# Nanobody variants against a helix-turn-helix regulator

The target was a helix-turn-helix transcriptional regulator from Fastidiosibacteraceae, possibly a single domain of the full protein. Its site combined helical surfaces with neighboring loops and offered hydrophobic side chains bordered by polar groups.

Target sequence: MSISKNKLSAAQAISEITGHLYFGDMVKSLRMCDNISQAEMARSIGISRQYLCNIESGERKADVELALKFAEYLKHPKEFFISRLLEDQLYTAGLDYTITLKAS

Starting nanobody sequence: QVQLVESGGGVVQAGGSLRLSCAASGSISGFIYLAWYRQAPGNVRRLVAAIYSPGGYINYEDSVRGRFTISRDNAENTVSLQMNSLKPEDTAIYYCNVWQFDRGTGKSYHSWGQGTQVTVSS

This is the structural model for those sequences.
């Protein structure tokens, strides 16, 4: 990053580093918002604490079945969780799409 | 982080209506969700209604479904909760909550209002 590389535009250079809200970060944020420990959530969902930790850090990918358990436990719409999971998978593959799901 | 100010609370008879408003100090575009929570005396704060992004999914707590409507106005940076057919059990402090993602820092933030009291008398 060039702090002062041109007269306009540290702001322009920084905007090109726009991040993506990864699925694991989303799960971690929602869990922490409710003051739930990794150990408690992992136990309730039936996975190890280390597995949940790896999901939240992005070292491991959740599948749809696990994401549904997260949505149920954290009490958020399944469509919200699944759309975010799918967007994250596409983003990791280099595709920047928005996904909208509707219940039938 | 934006600052949020709720208004529109008050005392109303059962069966009545109130409209809560939440004014944001800055843009609420780019939100992950926009929500209303409430906390009744002696209870934990619980979600009442939310609008999620992308897709505009709307979620309501079962006990308010069909009576409450959450909405937003981007031009005025406001989130509103229309509350109809109010019942004594709707008595609570109502809080506005906005969850946003900052692409520049790669972090998300929750912003909370101070709360507005709603009291429904029978």
């Amino acid at each position: 990053m060039s702090i002062s590389k041109n007269k306009l535009s540290a702001a322009q250079a920084i905007s090109e580093i726009t991040g993506h809200l990864y699925f694991g970060d989303m799960v971690k944020s929602l869990r922490m918002c409710d003051n739930i420990s990794q150990a408690e959530m992992a136990r309730s969902i039936g996975i190890s604490r280390q597995y949940l930790c790896n999901i939240e850090s992005g070292e491991r990918k959740a599948d749809v079945e696990l994401a549904l358990k997260f949505a149920e436990y954290l009490k958020h719409p399944k469509e919200f969780f699944i759309s975010r999971l799918l967007e994250d998978q596409l983003y990791t593959a280099g595709l920047d799409y928005t996904i909208t799901l509707k219940a039938s | 982080q934006v600052q949020l100010v709720e208004s529109g609370g008050g005392v109303v008879q059962a069966g009545g209506s109130l409209r809560l408003s939440c004014a944001a100090s800055g843009s609420i575009s780019g939100f992950i969700y926009l929500a209303w929570y409430r906390q009744a005396p002696g209870n934990v704060r619980r979600l009442v209604a939310a609008i999620y992004s992308p897709g505009g999914y709307i979620n309501y707590e079962d006990s308010v479904r069909g009576r409450f409507t959450i909405s937003r106005d981007n031009a005025e940076n406001t989130v509103s909760l229309q509350m109809n057919s109010l019942k004594p059990e709707d008595t609570a402090i109502y809080y506005c909550n906005v969850w946003q993602f900052d692409r520049g820092t790669g972090k998300s933030y929750h912003s909370w209002g101070q709360g507005t009291q709603v009291t429904v008398s029978s």

Numbering runs sequentially along each chain rather than following an antibody scheme. Every structure and outcome here came from computational prediction, not from laboratory measurement.

In the starting model, the nanobody's CDR2 lay against target His76, Pro77 and Phe80. CDR3 covered the target's Gly19–Leu21 loop and the helix carrying Met26, Ser29, Leu30 and Cys33, while CDR1 bridged the two regions. Each variant was built on and compared with the baseline, meaning the best design up to that point.

## I32T and H110L

Binder Ile32 in CDR1 packed against target Leu21 and Phe80, and His110 in CDR3 against Cys33. The predicted effect of replacing both was a decrease in binding, so the baseline stayed.

Leu110 still reached Cys33, but Thr32 only grazed its partners, and binder Ser53 lost its backbone hydrogen bond to target Arg84. The smaller, more polar threonine may have underfilled a hydrophobic spot, though neither replacement was tested alone.

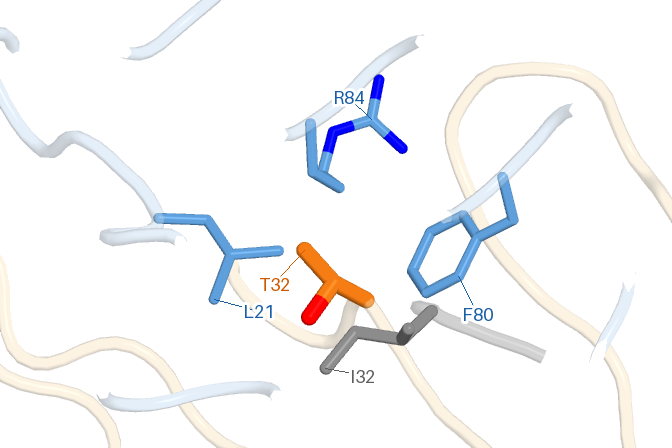
I32T near target Leu21, Phe80 and Arg84, with the old side chain gray, the new one orange and target residues blue. In every panel, a dashed line is a polar contact in that particular model; some don't hold up in repeat predictions, and the text doesn't count them.

## Y52D and F101S

Binder Tyr52 in CDR2 hydrogen-bonded to target His76 and rested on Pro77 and Phe80, while Phe101 in CDR3 covered Gly19, His20 and Leu21. With both replaced, modelled binding deteriorated sharply versus the baseline.

No reliable pose emerged, and the pair was dropped. Exchanging two rings for short polar groups presumably removed much of the packing.

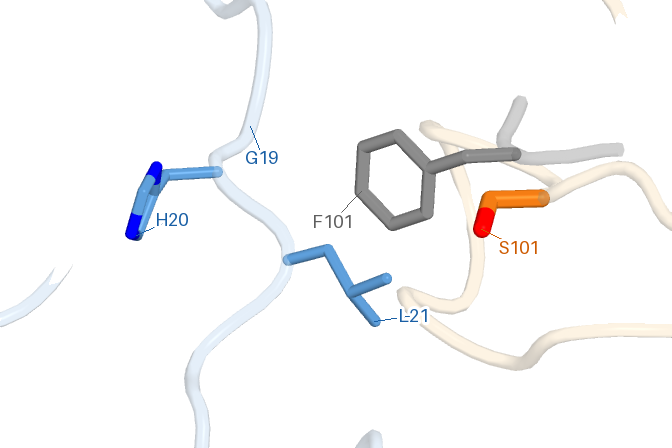
F101S, overlaid on the earlier pose, beside target Gly19, His20 and Leu21.

## Y52K and F101W

The same binder rings, facing target His76 and the Gly19–Leu21 loop respectively, became lysine and tryptophan. Engineered into the baseline, these replacements were predicted to loosen binding greatly and were discarded.

The complex could not be placed with confidence. Position 101 remained aromatic, but this pair could not separate the effect of a larger ring there from that of a charge at 52.

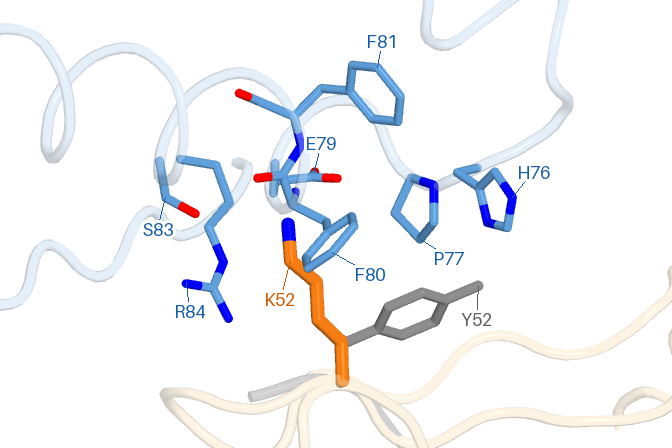
Y52K, overlaid on the earlier pose, near target His76, Pro77, Glu79 and Phe80.

## Y52K

Here lysine alone replaced the binder tyrosine that met target His76, Pro77 and Phe80. Predicted affinity declined steeply, and Tyr52 stayed.

Again there was no dependable pose. This replacement was enough to account for the previous result, leaving Trp101 unjudged. A flexible, charged chain probably could not substitute for a flat ring against proline and phenylalanine.

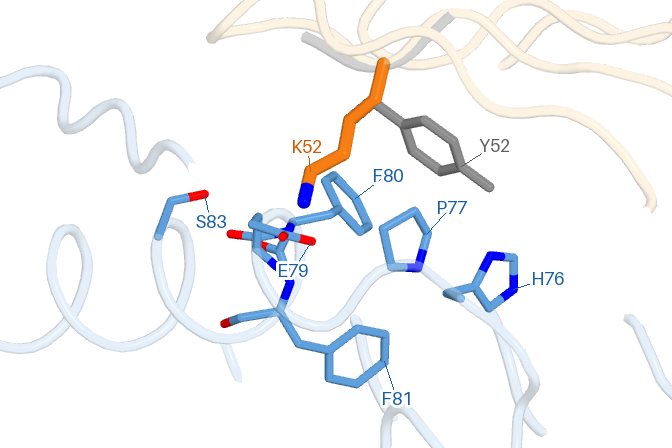
Y52K alone, overlaid on the earlier pose, near target His76, Pro77 and Phe80.

## G30D

Binder Gly30 in CDR1 had no consistent contact with the target. Versus the baseline, the aspartate variant was predicted to be the stronger binder, and it became the new baseline.

Asp30 made no consistent contact either, so the contacts did not explain the gain. Replacing glycine may have restrained the loop.

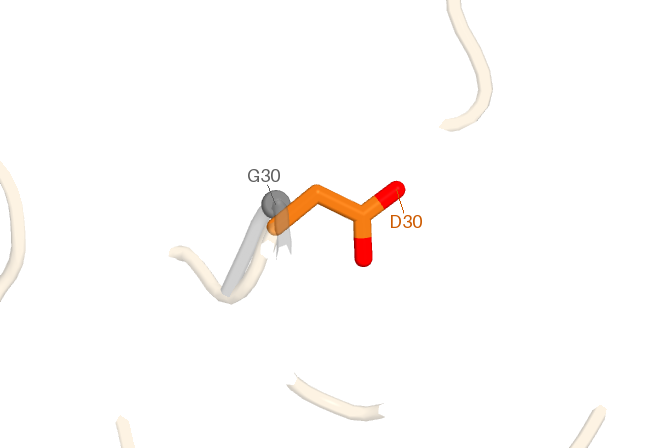
G30D, with no target residue close enough to be drawn.

## Y52Q

Binder Tyr52 now packed on target His76 as well as hydrogen-bonding to it, and still lay on Pro77 and Phe80. Glutamine brought a large decrease in computed binding and was not kept.

No trustworthy pose was found. An amide can form hydrogen bonds without adding charge, which suggested that the ring itself mattered.

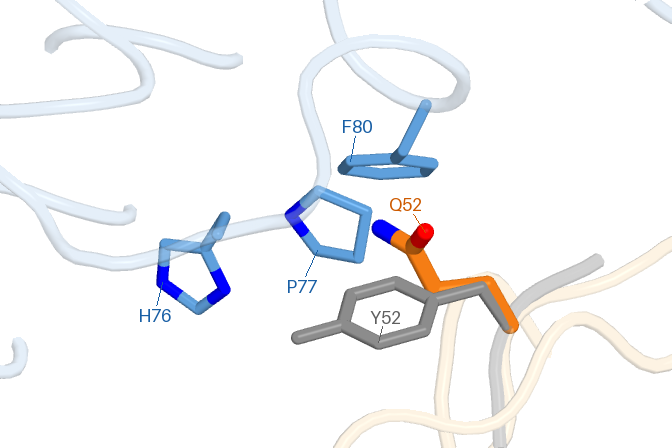
Y52Q, overlaid on the earlier pose, beside target His76, Pro77 and Phe80.

## F101M and G104N

In the binder's CDR3, Phe101 lay on target Gly19, His20 and Leu21, and Gly104 brushed Ile17. With both replaced, predicted binding held about steady, and the baseline was retained.

Met101 covered the same loop residues, while Asn104 had no lasting contact. A sizeable nonpolar side chain apparently served at 101 without being aromatic.

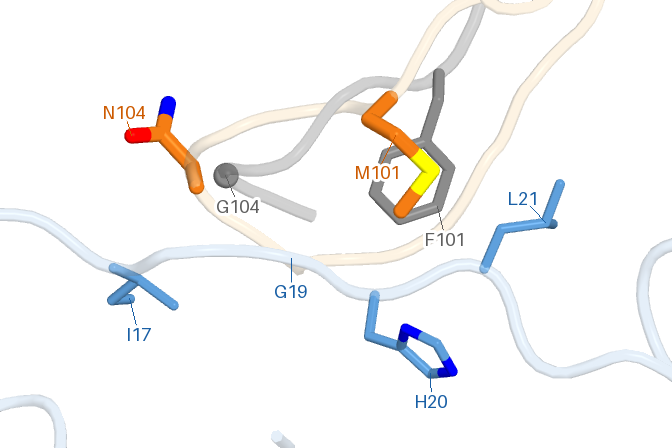
F101M and G104N near target Ile17, Gly19, His20 and Leu21.

## Y52N

Asparagine replaced binder Tyr52 at its contact with target His76, Pro77 and Phe80. In the model, this loosened binding severely, so tyrosine remained.

The variant had no credible pose. Shorter than glutamine, asparagine likely supplied neither tyrosine's reach nor its packing surface.

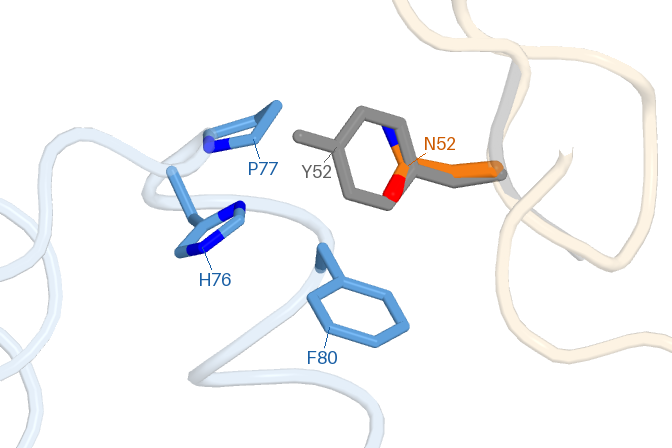
Y52N, overlaid on the earlier pose, beside target His76, Pro77 and Phe80.

## W99L

Binder Trp99 in CDR3 spanned target Leu21, Met26, Ser29 and Leu30. With leucine there, predicted affinity declined, and the variant was set aside.

Leu99 kept only Ser29 and Leu30, and the binder's Ser53 lost its bond to target Arg84. New contacts elsewhere, including hydrogen bonds from binder Tyr57 to target Ser83 and binder Ser108 to target Asp25, did not compensate. Leucine was probably too small for the patch that the indole had covered.

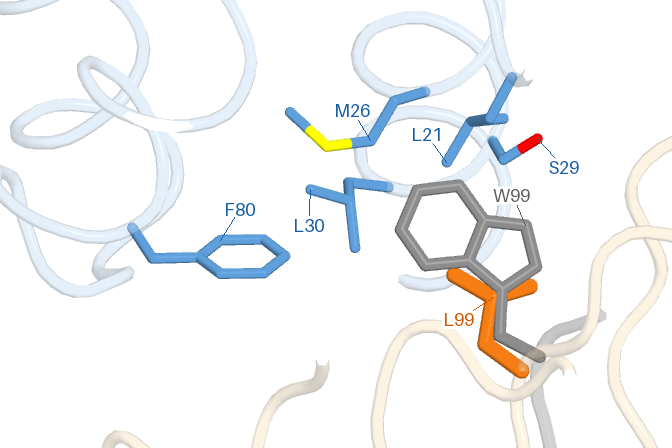
W99L among target Leu21, Met26, Ser29, Leu30 and Phe80.

## Y33D

Binder Tyr33 in CDR1 packed against target His76 in this baseline. The aspartate variant was expected to be a far weaker binder and was not carried forward.

It yielded no reliable pose. Losing the ring and putting a carboxylate near the target's hydrophobic Leu30 could both have contributed.

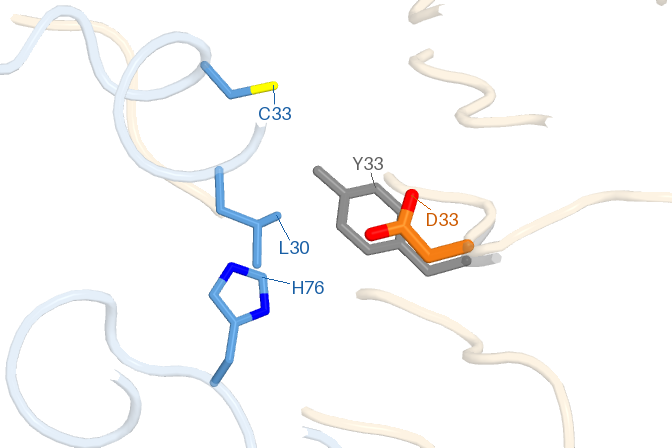
Y33D near target Leu30, Cys33 and His76.

## Y57L

Binder Tyr57 in CDR2 packed on target Glu79 and Phe80 and hydrogen-bonded to the backbone of Leu101. Leucine produced an increase in predicted binding and joined Asp30 in the baseline.

Leu57 gave up those contacts and settled on target Pro77, while binder Arg103 gained a backbone hydrogen bond to target Thr18. A compact aliphatic group may have fitted the proline better, outweighing the lost bond.

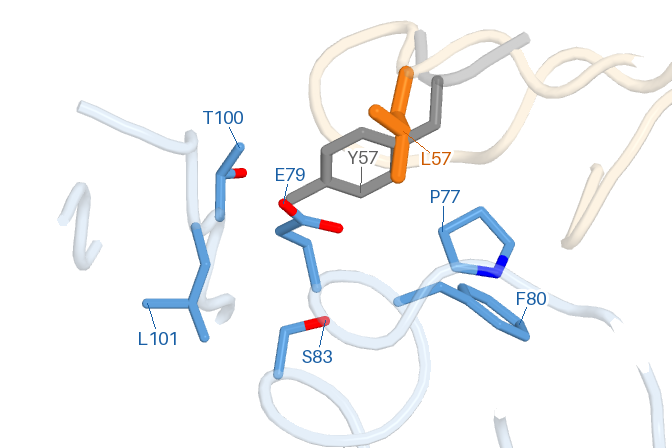
Y57L near target Pro77, Glu79, Phe80 and Leu101.

## H110P

Binder His110 now hydrogen-bonded to target Ser29 besides touching Cys33. With proline, computed binding deteriorated greatly versus the baseline, which stood.

No convincing pose remained. Proline has no side chain hydrogen-bonding group, and its constrained backbone may also have distorted the base of CDR3.

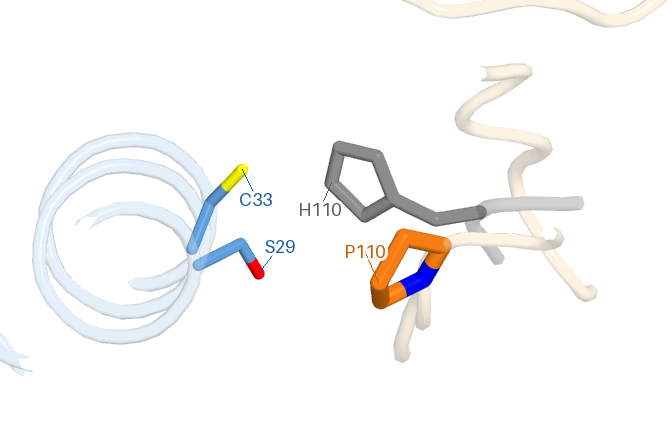
H110P beside target Ser29 and Cys33.

## D102Y

Binder Asp102 in CDR3 made no regular contact with the target. Introduced into the baseline, tyrosine was predicted roughly to preserve binding, and it was not adopted.

Tyr102 found no partner either, so the added ring apparently had nothing to pack against. The bond from binder Arg103 to target Thr18 disappeared at no evident cost.

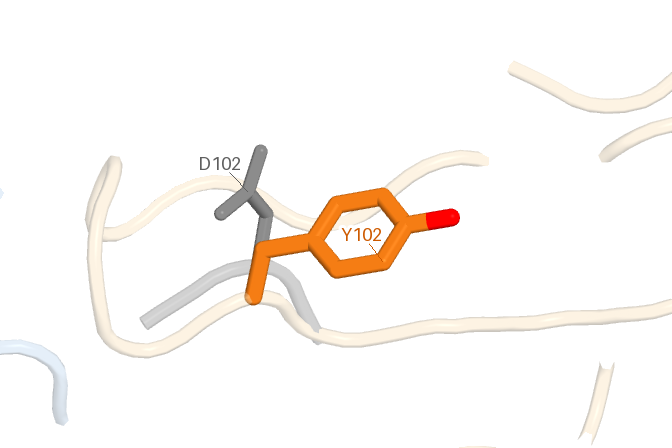
D102Y, with no target residue close enough to be drawn.

## S108M

Binder Ser108 in CDR3 only skimmed target Leu21. For the methionine variant, modelled affinity fell sharply, so serine stayed.

Met108 packed on Leu21 and Asp25, and binder Trp99 and His110 gained packing on the nearby helix. However, binder Ile32 left target Phe80, and the bonds to target Arg84 and Thr18 were lost. The added bulk may have pried the nanobody away from the other side of the site.

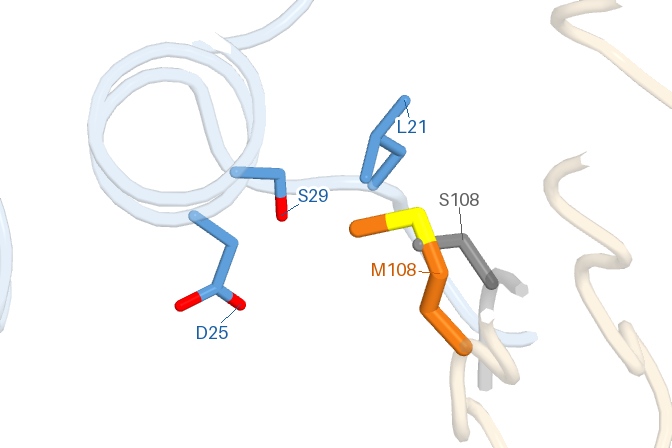
S108M near target Leu21, Asp25 and Ser29.

## S53K

Binder Ser53 in CDR2 made a backbone hydrogen bond with target Arg84. Versus the baseline, the lysine variant was probably the weaker binder by prediction, and it was dropped.

Lys53 merely grazed Phe80, and the bonds to target Arg84 and Thr18 were gone. Since lysine has the same backbone groups, its length or its positive charge near the arginine may have displaced the loop.

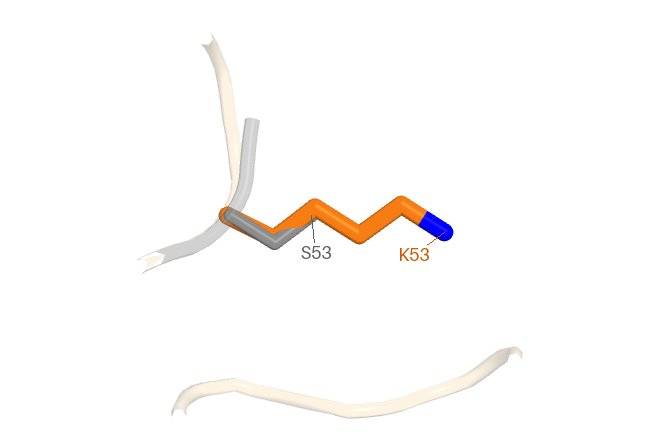
S53K, with no target residue close enough to be drawn.

## F101Y and G104N

Binder Phe101 still covered target Gly19, His20 and Leu21, while Gly104 lightly touched Thr18. The predicted change for this pair was an increase in binding, and both replacements entered the baseline.

Tyr101 kept the loop packing and added a hydrogen bond to target Arg84, whereas Asn104 only brushed Ile17. Binder Trp99 exchanged target Ser29 for Phe80, and binder Arg103 lost its Thr18 bond. The new hydroxyl was a plausible cause, as Asn104 had brought no gain alongside Met101, but neither replacement was isolated.

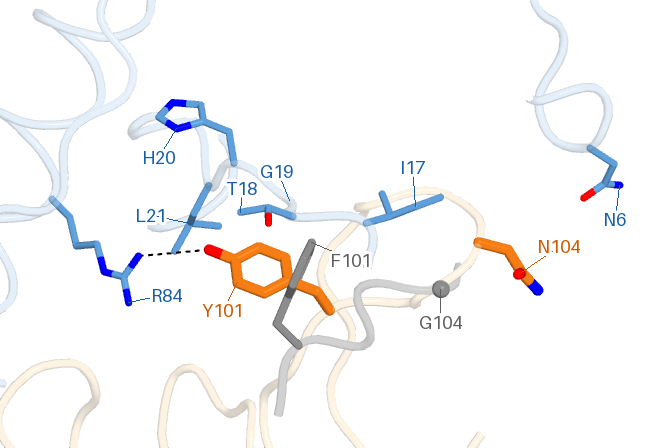
F101Y and G104N near target Ile17, Gly19, His20, Leu21 and Arg84.

## Y52H and N59Y

Binder Tyr52 retained its contacts with target His76, Pro77 and Phe80. Also in CDR2, Asn59 hydrogen-bonded to the target's Lys75 backbone and touched Pro77. Replacing both made modelled binding deteriorate drastically, and neither was kept.

No pose was well supported. Histidine may have been too short at 52, or tyrosine too bulky at 59.

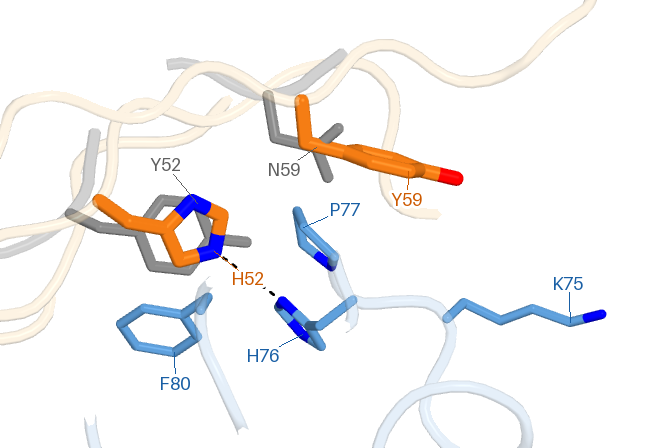
Y52H and N59Y near target Lys75, His76, Pro77 and Phe80.

## W99Q

Binder Trp99 now lay against target Leu21, Met26, Leu30 and Phe80. Built into the baseline, glutamine was predicted to loosen binding greatly, so tryptophan stayed.

The pose shifted. Gln99 hydrogen-bonded to target Ser29 and binder Lys107 and Ser108 engaged target Asp25, but binder Arg45, Asn59 and His110 lost their hydrogen bonds. As with leucine, a smaller side chain seemed unable to cover the hydrophobic patch, and polarity probably added to the cost.

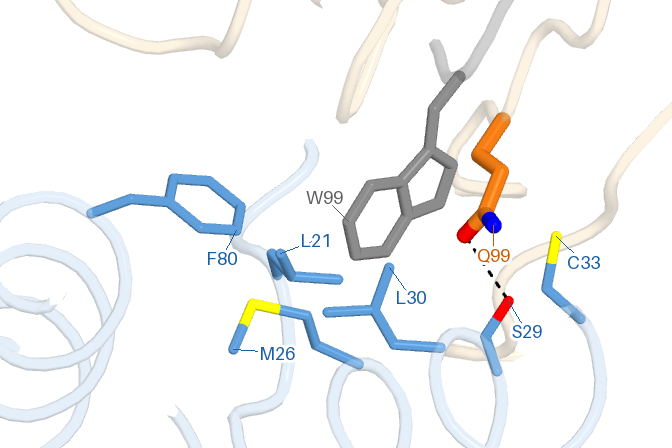
W99Q among target Leu21, Met26, Ser29, Leu30 and Phe80.

## H110S

Serine replaced binder His110, which bonded to target Ser29 and packed on Cys33. Predicted affinity declined steeply, leaving the baseline unchanged.

The variant could not be reliably positioned. Serine is polar but was probably too short to reach either partner, suggesting that the proline result reflected more than backbone strain.

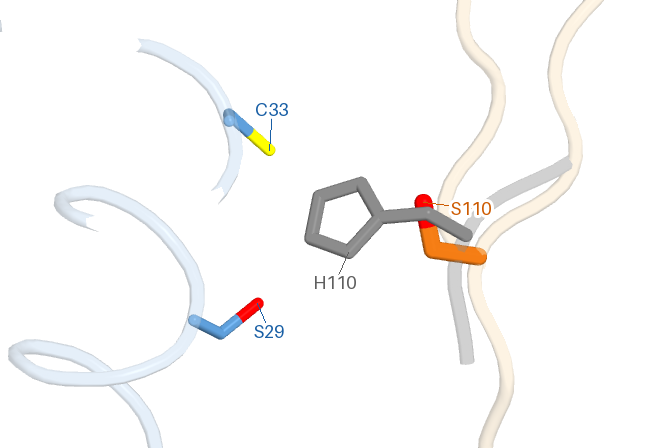
H110S, overlaid on the earlier pose, beside target Ser29 and Cys33.

## The resulting design

The best design carried G30D, Y57L, F101Y and G104N. It was predicted to bind far better than the starting nanobody, with a confidently modelled interface.

Final sequence: QVQLVESGGGVVQAGGSLRLSCAASGSISDFIYLAWYRQAPGNVRRLVAAIYSPGGLINYEDSVRGRFTISRDNAENTVSLQMNSLKPEDTAIYYCNVWQYDRNTGKSYHSWGQGTQVTVSS

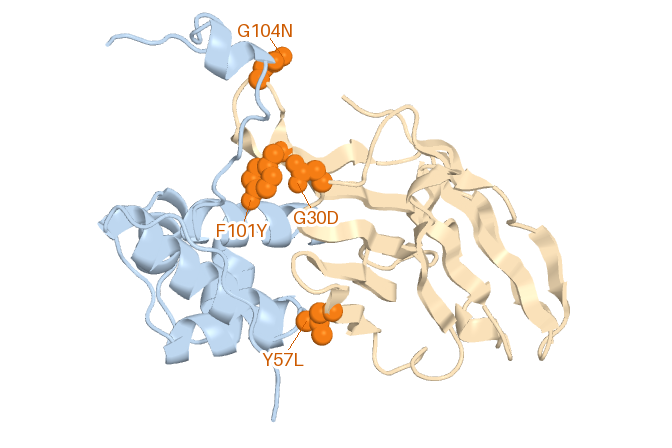
The whole final complex, with the target pale blue, the binder pale orange and side chains that differ from the start as orange spheres.

## What this target wants from a binder

The predictions favored large aromatic side chains at the center of the interface. Binder Trp99 covered target Leu21, Met26, Leu30 and Phe80, while Tyr33 met Leu30 and His76. Tyr52 combined packing on target Pro77 and Phe80 with a hydrogen bond to His76, and every variant that replaced it lost a reliable pose. Hydrophobic Ile32 lay on target Leu21 and Phe80, although its importance was not isolated.

Around that center, the models favored compact Leu57 on target Pro77 and a sizeable residue at 101 over the Gly19–Leu21 loop, with tyrosine also reaching Arg84. His110 suited target Ser29 and Cys33, the latter also contacted by framework Tyr37, Arg45 and Trp112. Binder Asn59 bonded to the target's Lys75 backbone, and Asp30 helped without a visible partner.

The predictions argued against shrinking binder residues 33, 52, 99 or 110, against charge at 33 or 52, and against long side chains in place of Ser53 or Ser108. New peripheral contacts did not pay when they came at the expense of central packing or the backbone bond from binder Ser53 to target Arg84.